# Changing an antibody Fv against a DUF1902 protein

The target is a DUF1902 domain-containing protein from Pseudomonadota.

Target sequence: MPTGKMIHVKAIWDDEANVWVAESDDIPGLITEASGWERLMEKLRVLIPELLEANGMLEEGTESEIPFHLLGERRETIHYRAA

Starting Fv, with each chain numbered sequentially: VH: EVQLLESGGGLVQPGGSLRLSCAASGFDLSKYEVSWVRQAPGKGLEWVSSISRVRERPYYADSVKGRFTISRDNSKNTLYLQMNSLRAEDTAVYYCARIKHEEESEGSYMDVWGQGTTVTVSS VL: QAVLTQPASLSASPGASASLTCTLRSGSISVRDAIYWYQQKPGSPPQYLLRYYSDSNKQQGSGVPSRFSGSKDASANAGILLISGLQSEDEADYYCMIEDIDRYVFGGGTKLTVL

Predicted starting complex, target first:
């Protein structure tokens, strides 16, 4: 993995499917979905290193931390009834 | 009236191919993640494959990866499983199942199951 | 990959209670995640019973009697399906399931006999 490069992951809530959809331009092949934010984080903690390894982006023999930014976007509509 | 109905099972020789279909009625299949789950005779349930709603990303159990292909045709409201290079251990009843996603539990589960179709791989 | 272990069989008398365990052996997911339970009667597909995440976050499947309930034993890393007031129609195979990262994992199933 390039030294000093932050991995950016963007997640958008899909209200029709009731899932977060996460993608990253920094990791080829990363797209995943999860029903909740914590579940999405758990998936990303596994998928990111797997895809970096599969893409040859991890340094051989090195144990290191992989920092990433996760930015979520969710639009909501509040329904209320005025009395 | 929500239903799933599998078809296309049969007897096939090792190394052969077979395509299973799962017709959905009473709901729009394109709005759900859907799965294949199999059960060998006298054995438990084994998840085989799923296809996500978003971008139709396929997922496979290690035991079938590279041999099976999940797909769907939204115009026919139908899920498919193309099975190639079949082995005796692929002998099972194959169920299709609809996945429900739940935000509050942050989980997913099979809320609707078909009746299953039987695949027998034997010489 | 996660492995869910269930005892192969269990017997209990009508009117008694049965406690079916589902132990998580390995994987990237802890027992703190939602545990899903399915019932399968001979010759039929599985049917969703219930899920348990916590006492404040649980769900009974449609039409499932309240005598079916879920819990967890964190010290044993296990989910538990409790069936109280056993009736003869409860004789079935029971499967636990979790969602692991990019897949679903079923336990091996428990055959419940009501004698």
């Amino acid at each position: 993995m390039p030294t000093g490069k932050m991995i950016h992951v963007k997640a958008i809530w899909d209200d029709e499917a009731n899932v977060w959809v996460a993608e990253s331009d920094d990791i080829p092949g990363l797209i995943t979905e999860a029903s909740g934010w914590e579940r999405l984080m758990e998936k990303l903690r596994v998928l990111i290193p797997e895809l970096l390894e599969a893409n040859g982006m991890l340094e051989e023999g090195t144990e290191s931390e992989i920092p990433f930014h996760l930015l979520g976007e969710r639009r909501e509509t509040i329904h209320y009834r005025a009395a | 009236e929500v239903q799933l109905l599998e078809s296309g099972g049969g007897l096939v020789q090792p190394g052969g191919s077979l395509r299973l279909s799962c017709a959905a009625s009473g709901f729009d299949l394109s709005k759900y993640e859907v799965s294949w789950v199999r059960q060998a005779p006298g054995k438990g349930l084994e998840w085989v494959s799923s296809i996500s709603r978003v971008r139709e990303r396929p997922y496979y159990a290690d035991s079938v990866k590279g041999r099976f292909t999940i797909s769907r045709d939204n115009s026919k409201n139908t899920l498919y499983l193309q099975m190639n290079s079949l082995r005796a251990e692929d002998t099972a009843v194959y169920y299709c199942a609809r996945i429900k996603h739940e935000e509050e539990s942050e989980g997913s589960y099979m809320d609707v199951w078909g009746q299953g179709t039987t695949v027998t791989v034997s010489s | 990959q996660a492995v869910l272990t269930q005892p192969a069989s269990l017997s209990a008398s009508p009117g008694a209670s049965a406690s079916l365990t589902c132990t998580l052996r390995s994987g990237s997911i802890s027992v703190r995640d939602a545990i899903y339970w399915y019932q399968q009667k001979p010759g039929s597909p599985p049917q969703y019973l219930l899920r348990y995440y916590s006492d404040s976050n649980k769900q009974q499947g449609s039409g499932v009697p309240s005598r079916f309930s879920g819990s967890k034993d964190a010290s044993a890393n296990a989910g538990i399906l409790l069936i109280s007031g056993l009736q003869s129609e409860d004789e079935a195979d029971y499967y636990c399931m979790i969602e692991d990262i990019d897949r679903y994992v079923f336990g091996g199933g428990t055959k419940l006999t009501v004698l």

Every structure and outcome here is computed rather than measured, with each effect resting on how a prediction rates the interface.

## Design 1

Q: Heavy His101 touches target Val19 and hydrogen-bonds to Ser35, while light Asp100 grazes target Arg39. Does a variant with heavy H101F and light D100F hold on more tightly?

A: Seemingly not; its predicted grip loosens, and the starting design stays. No reliable placement emerges. Phenylalanine cannot supply histidine's hydrogen bond, but either change could be responsible.

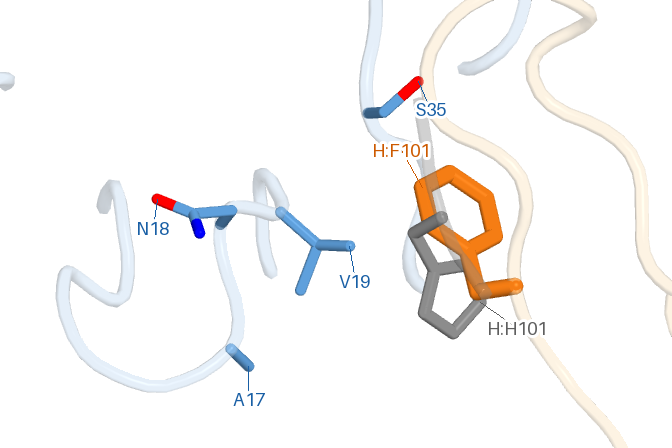
Heavy H101F, with the old side chain gray, the new one orange, and target Val19 and Ser35 blue. Only one of the repeated predictions is pictured each time, with dashes for its possible hydrogen bonds; a bond that most other predictions lack is treated as absent in the text.

## Design 2

Q: Heavy Arg57 touches target Ile31 and bonds to its backbone. Heavy Glu106 touches target Gly36 and bonds to the backbone of Glu38 and Arg39. What's the verdict on heavy R57H and E106D?

A: Favorable: predicted binding is stronger, and both changes carry forward. Heavy His57 still touches target Ile31, without the hydrogen bond. Heavy Asp106 nestles against target Ala34, Ser35 and Arg39, bonding to the Ser35 side chain and the Ser35 and Gly36 backbone. The shorter acid may fit this loop better, though neither change is tested alone.

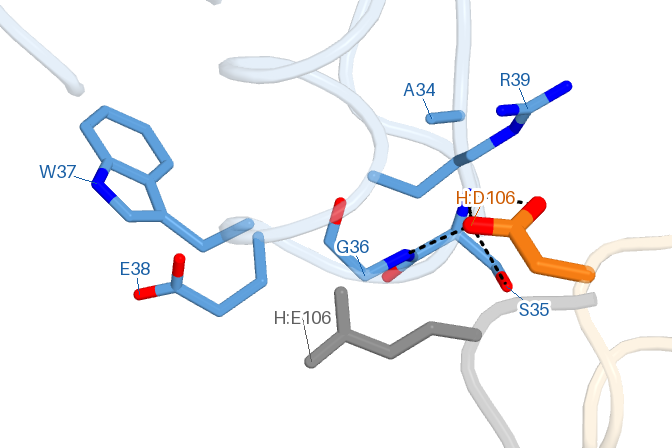
Heavy E106D beside target Ala34 through Arg39.

## Design 3

Q: Heavy Arg55 lies across target Val21 and Ile31 and forms a salt bridge with Glu23. Heavy Glu103 hydrogen-bonds to target Asn18 and Ser35. Do heavy R55Y and E103H damage the interface?

A: Yes, predicted binding suffers greatly, and design 2 remains the best design so far. The complex's arrangement becomes uncertain. Tyrosine's inability to pair by charge with target Glu23 may contribute.

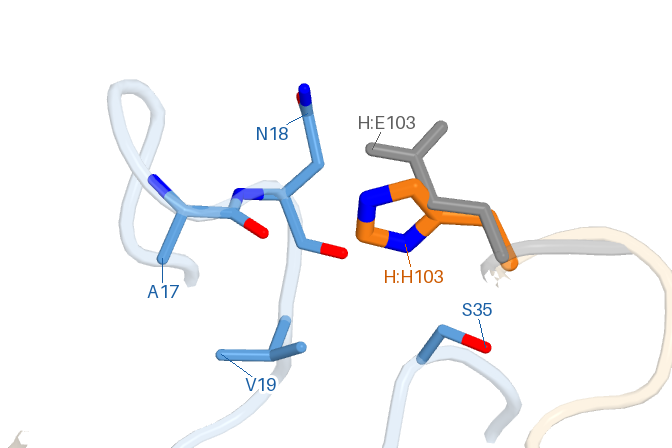
Heavy E103H near target Asn18 and Ser35.

## Design 4

Q: Heavy Arg53 bonds to the target's Ala17 backbone and pairs with its Glu33. Heavy Arg55 and Glu103 engage target Glu23 and Asn18, respectively. Do heavy R53Q, R55K and E103Y favor or disfavor complex formation?

A: They strongly disfavor it in the prediction and are dropped. No dependable contacts can be read. Losing the charge at heavy position 53 is one plausible cause among several.

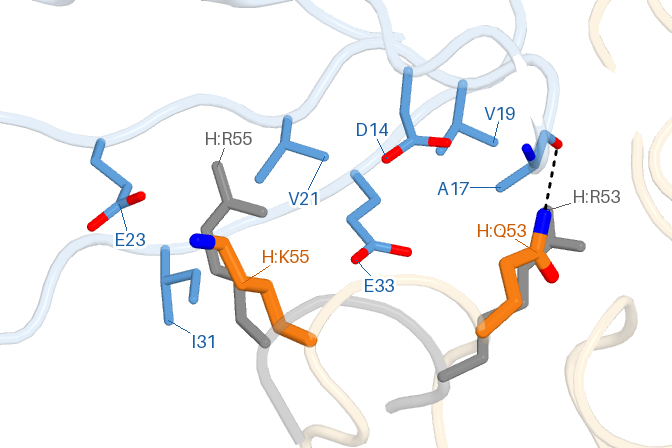
Heavy R55K and R53Q with target Ala17, Glu23, Ile31 and Glu33.

## Design 5

Q: Heavy Gly107 has no lasting contact, while light Ile101 rests on target Lys43, Val46 and Leu47. How would binding shift with heavy G107R and light I101V?

A: It is predicted to strengthen, making this the best design so far. Light Val101 keeps the same helix contacts. Heavy Arg107 lies against target Arg39, despite their like charges, and pairs with Glu42. Light Glu99 also regains a salt bridge to target Arg39. These added pairings may explain the gain.

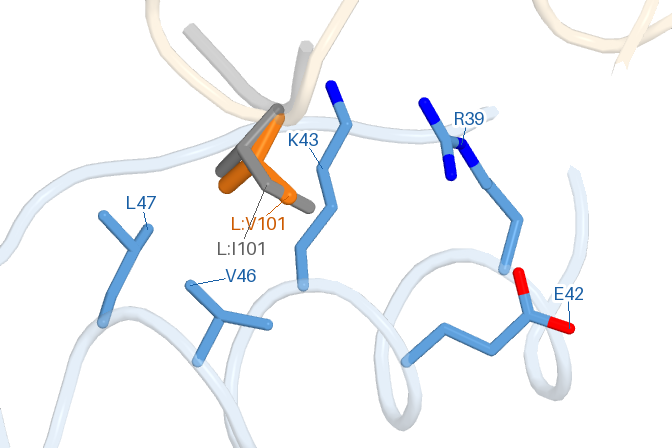
Light I101V against target Lys43, Val46 and Leu47.

## Design 6

Q: Heavy His101 now only brushes target Ser35, and heavy Leu29 and light Ser28 make no consistent contact. How do heavy L29F and H101L with light S28I change binding?

A: They leave predicted binding about as is, so design 5 stays. Heavy Leu101 skims target Val19 and Ser35, and the other two remain unengaged. These positions apparently contribute little here.

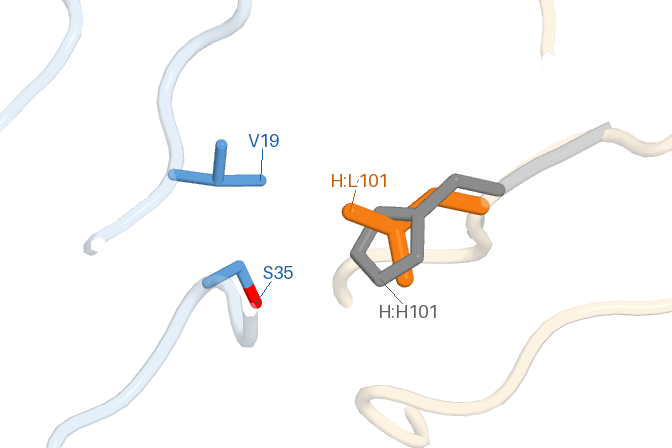
Heavy H101L near target Val19 and Ser35.

## Design 7

Q: Heavy Arg55 pairs with target Glu23, heavy Asp106 bonds to the target's Ser35 loop, and light Asp102 grazes target Leu47. Does a variant with heavy R55N and D106Q plus light D102K hold on more tightly?

A: Seemingly not; its predicted grip loosens sharply, and it is discarded. Its position on the target is unresolved. Disturbing two polar anchors at once may be the cause.

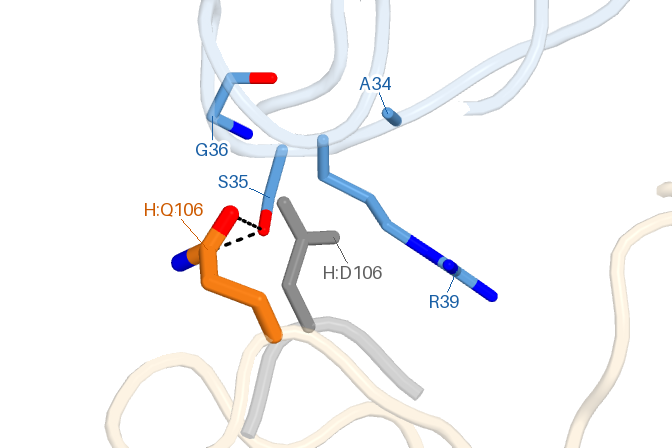
Heavy D106Q beside target Ala34, Ser35, Gly36 and Arg39.

## Design 8

Q: Heavy Arg53 and Arg107 form salt bridges with target Glu33 and Glu42, respectively. What's the verdict on heavy R53L and R107Y?

A: Unfavorable: predicted binding is much weaker, and neither is kept. Heavy Leu53 touches target Ala17, while heavy Tyr107 finds no stable partner. Heavy Ser52 and the heavy Val54 backbone gain hydrogen bonds to target Glu33, but these apparently cannot replace the lost charge pairs.

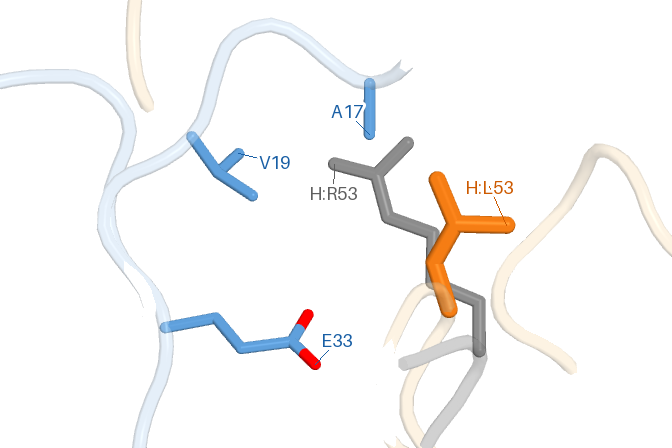
Heavy R53L with target Ala17, Val19 and Glu33.

## Design 9

Q: Heavy Arg107 pairs with target Glu42, and light Val101 sits against target Lys43, Val46 and Leu47. Do heavy R107D and light V101D damage the interface?

A: Yes, binding is expected to suffer badly, so design 5 stands. No trustworthy arrangement appears. One aspartate would face a target acid and the other a hydrophobic patch, and both could be costly.

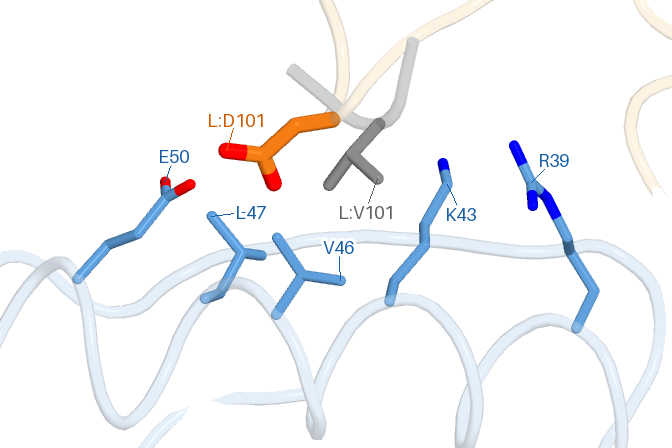
Light V101D near target Lys43, Val46, Leu47 and Glu50.

## Design 10

Q: Heavy Glu103 brushes target Asn18 and Ser35, heavy Asp106 bonds to the Ser35 loop, and light Glu99 pairs with target Arg39 and Lys43. Is complex formation favored or disfavored by heavy E103A and D106T with light E99D?

A: Heavily disfavored, as modelled, and none is retained. The contacts are too uncertain to interpret. Threonine lacks aspartate's carboxylate, and the shortened light-chain acid may not reach its partners.

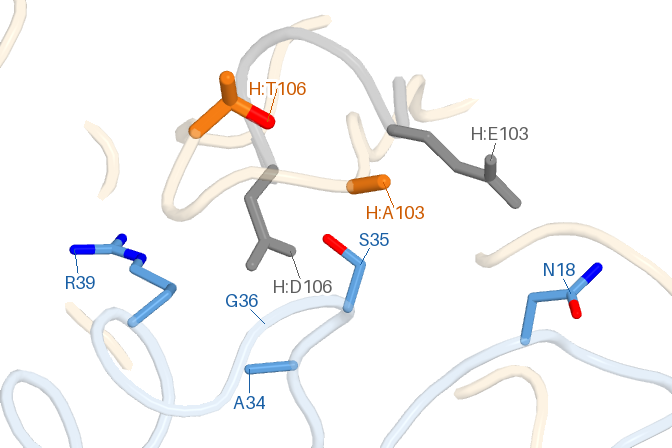
Heavy D106T and E103A near target Asn18, Ser35 and Arg39.

## Design 11

Q: Heavy Glu103 skims target Asn18 and Ser35, light Asp102 skims target Leu47, and heavy Arg107 pairs with target Glu42. How would binding shift with heavy E103H and R107D plus light D102K?

A: It is predicted to weaken greatly, leaving design 5 in place. The binder finds no convincing position. R107D also appears in design 9, which fits repulsion from target Glu42 without proving it.

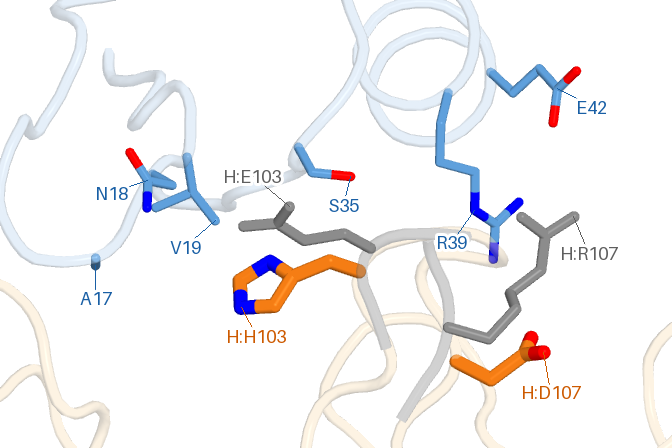
Heavy E103H and R107D with target Asn18, Ser35, Arg39 and Glu42.

## Design 12

Q: Heavy Asp106 bonds to target Ser35 and Gly36, while light Tyr104 has no regular contact. How do heavy D106Q and light Y104L change binding?

A: They erode predicted binding and are set aside. Heavy Gln106 retains target Gly36 and Arg39 but loses Ala34 and Ser35. The salt bridge from heavy Arg53 to target Glu33 also disappears. A longer, neutral side chain probably fits this loop less well.

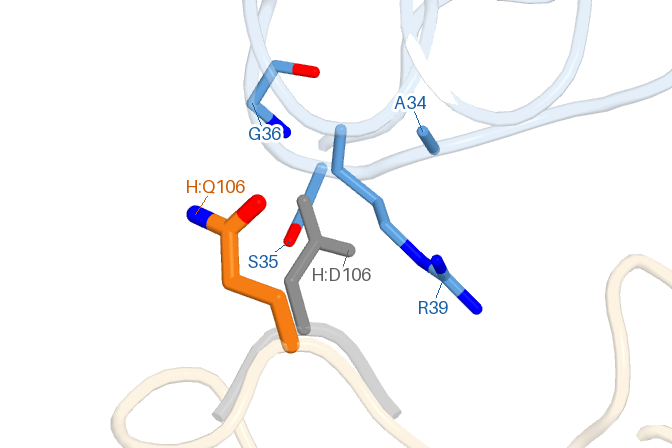
Heavy D106Q with target Ala34, Ser35, Gly36 and Arg39.

## Design 13

Q: Heavy Glu103 grazes target Asn18 and Ser35, heavy Asp106 bonds to the Ser35 loop, and light Val31 is unengaged. Does a variant with heavy E103Y and D106N plus light V31G hold on more tightly?

A: Seemingly not; its modelled grip is far looser, and design 5 remains. No clear binding mode emerges. Asparagine matches aspartate's size, so the lost charge may matter, although glycine could also loosen the light-chain loop.

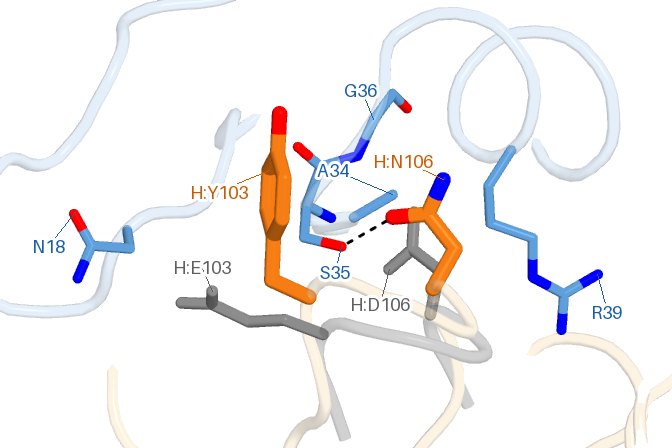
Heavy D106N and E103Y beside target Asn18, Ser35 and Gly36.

## Design 14

Q: Heavy Arg55 contacts target Val21, Glu23 and Ile31, heavy Tyr59 bonds to the Ile31 backbone, and heavy Arg107 pairs with target Glu42. What's the verdict on heavy R55K, Y59L and R107S?

A: Unfavorable: computed binding is far weaker, and all are dropped. Heavy Lys55 keeps target Glu23 and Ile31 but loses Val21, and heavy Leu59 disengages. Heavy Ser107 offers only a backbone bond to target Ser35, while heavy Asp106 loses part of its hold. These losses probably add up.

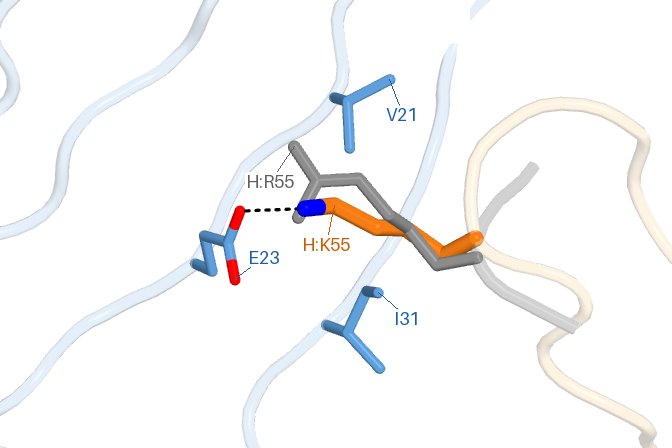
Heavy R55K with target Val21, Glu23 and Ile31.

## Design 15

Q: Heavy Glu103 lightly contacts target Asn18 and Ser35, while heavy Ser105 and light Arg32 have no persistent partners. How would binding shift with heavy E103Y and S105V plus light R32K?

A: It is expected to strengthen, and this becomes the best design so far. Heavy Tyr103 rests on target Asn18 and Ser35 and bonds to the Ala17 backbone, while the other new residues stay unengaged. Heavy Lys31 gains a salt bridge to target Glu16, and heavy Val54 touches target Asp14. Tyrosine plausibly helps by spanning neighboring target loops, but it is not tested alone and does not rescue designs 4 and 13.

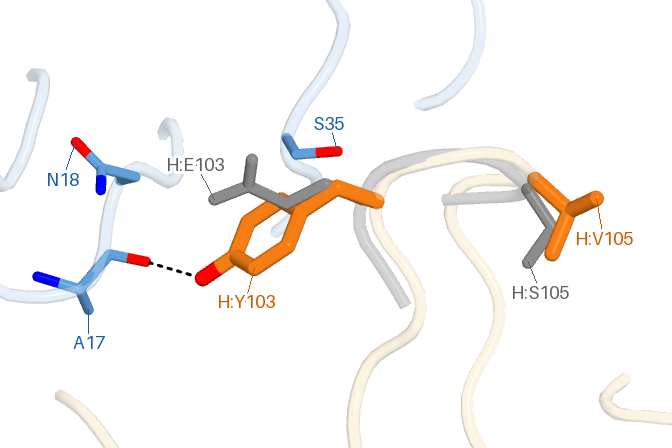
Heavy E103Y and S105V with target Ala17, Asn18 and Ser35.

## Design 16

Q: Heavy Arg55 and Asp106 engage target Glu23 and the Ser35 loop. Light Asp102 now bonds to target Thr32 and pairs with Lys43. Do heavy R55T and D106R with light D102M damage the interface?

A: Yes, predicted binding suffers severely, so design 15 stays. The complex cannot be modelled reliably. Likely reasons are lost salt bridges and a bulky positive residue beside target Arg39.

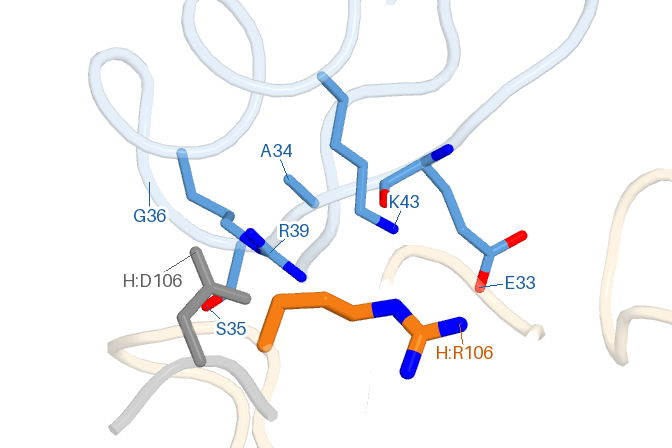
Heavy D106R, laid onto the earlier design's pose, near target Ser35, Arg39 and Lys43.

## Design 17

Q: Heavy Arg53 pairs with target Glu33, and light Asp102 engages target Thr32 and Lys43. Is complex formation favored or disfavored by heavy R53Q and light D102N?

A: Disfavored in the prediction, and neither carries forward. Heavy Gln53 touches target Ala17. Light Asn102 bonds to target Thr32 and the Ile31 backbone and touches Leu47. Both salt bridges vanish, and heavy Arg55 and Tyr59 let go of target Ile31. Neutral amides seem poor substitutes for these charges.

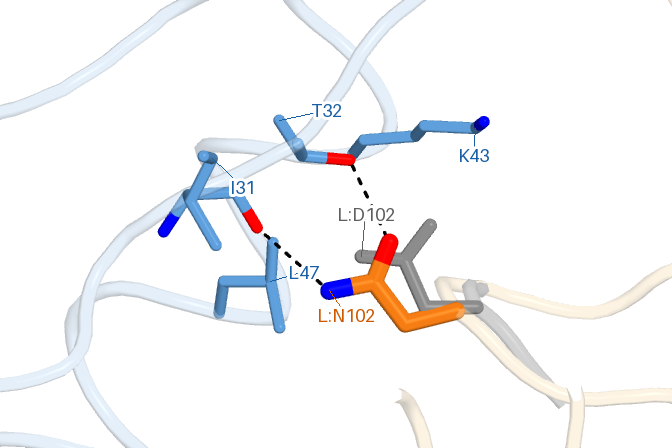
Light D102N among target Ile31, Thr32, Lys43 and Leu47.

## Design 18

Q: Heavy Arg55 contacts target Val21, Glu23 and Ile31, heavy Asp106 bonds to the Ser35 loop, and heavy Arg107 leans on target Arg39. How do heavy R55K, D106N and R107Y change binding?

A: They sharply erode predicted binding and are discarded. Without a credible placement, contacts cannot explain the loss. Each change also appears in an earlier losing design, always with others.

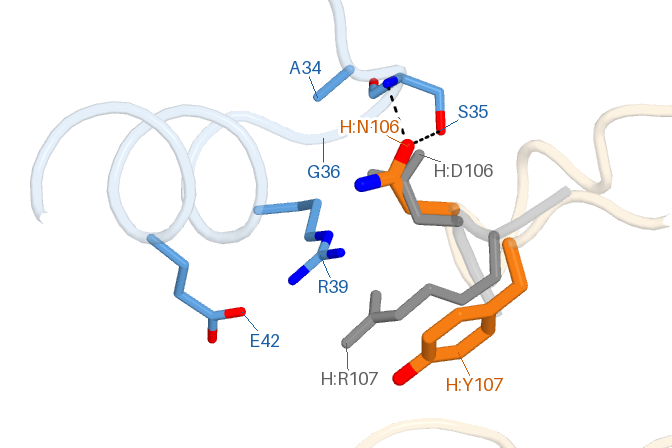
Heavy D106N and R107Y near target Ser35, Arg39 and Glu42.

## What this target wants

Design 15 is the overall best, with far better predicted binding than the start and a moderately confident interface. It carries heavy R57H, E103Y, S105V, E106D and G107R, plus light R32K and I101V.

Final sequence: VH: EVQLLESGGGLVQPGGSLRLSCAASGFDLSKYEVSWVRQAPGKGLEWVSSISRVREHPYYADSVKGRFTISRDNSKNTLYLQMNSLRAEDTAVYYCARIKHEYEVDRSYMDVWGQGTTVTVSS VL: QAVLTQPASLSASPGASASLTCTLRSGSISVKDAIYWYQQKPGSPPQYLLRYYSDSNKQQGSGVPSRFSGSKDASANAGILLISGLQSEDEADYYCMIEDVDRYVFGGGTKLTVL

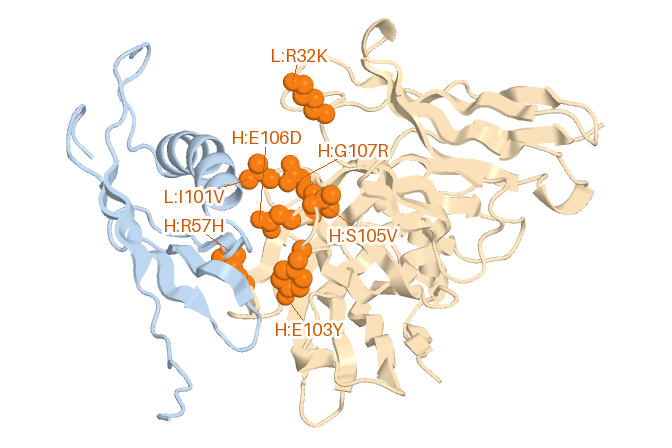
The final complex, with the target pale blue, the binder pale orange, and side chains that differ from the start as orange spheres.

Along the target's strands, the predictions favor arginines at heavy 53 and 55, facing target Glu33 and Glu23. Heavy Val54, Arg55, His57 and Tyr59 together cover target Val21 and Ile31.

At the target's loops, they favor a short acid at heavy 106 for target Ser35 and Gly36, accompanied by tyrosine at heavy 103. Arginine is preferred at heavy 107, although its salt bridge to target Glu42 is absent from the final model.

On the target's helix, they favor acids at light 99 and 102 near target Arg39 and Lys43, a small hydrophobic residue at light 101 against target Val46 and Leu47, and light Arg103 opposite target Glu50.

Because the changes come in groups, each preference is an inference. The predictions argue against neutralizing or reversing the paired charges, putting an acid on the hydrophobic patch, or assuming that a similar side chain can replace heavy Arg55 or Asp106.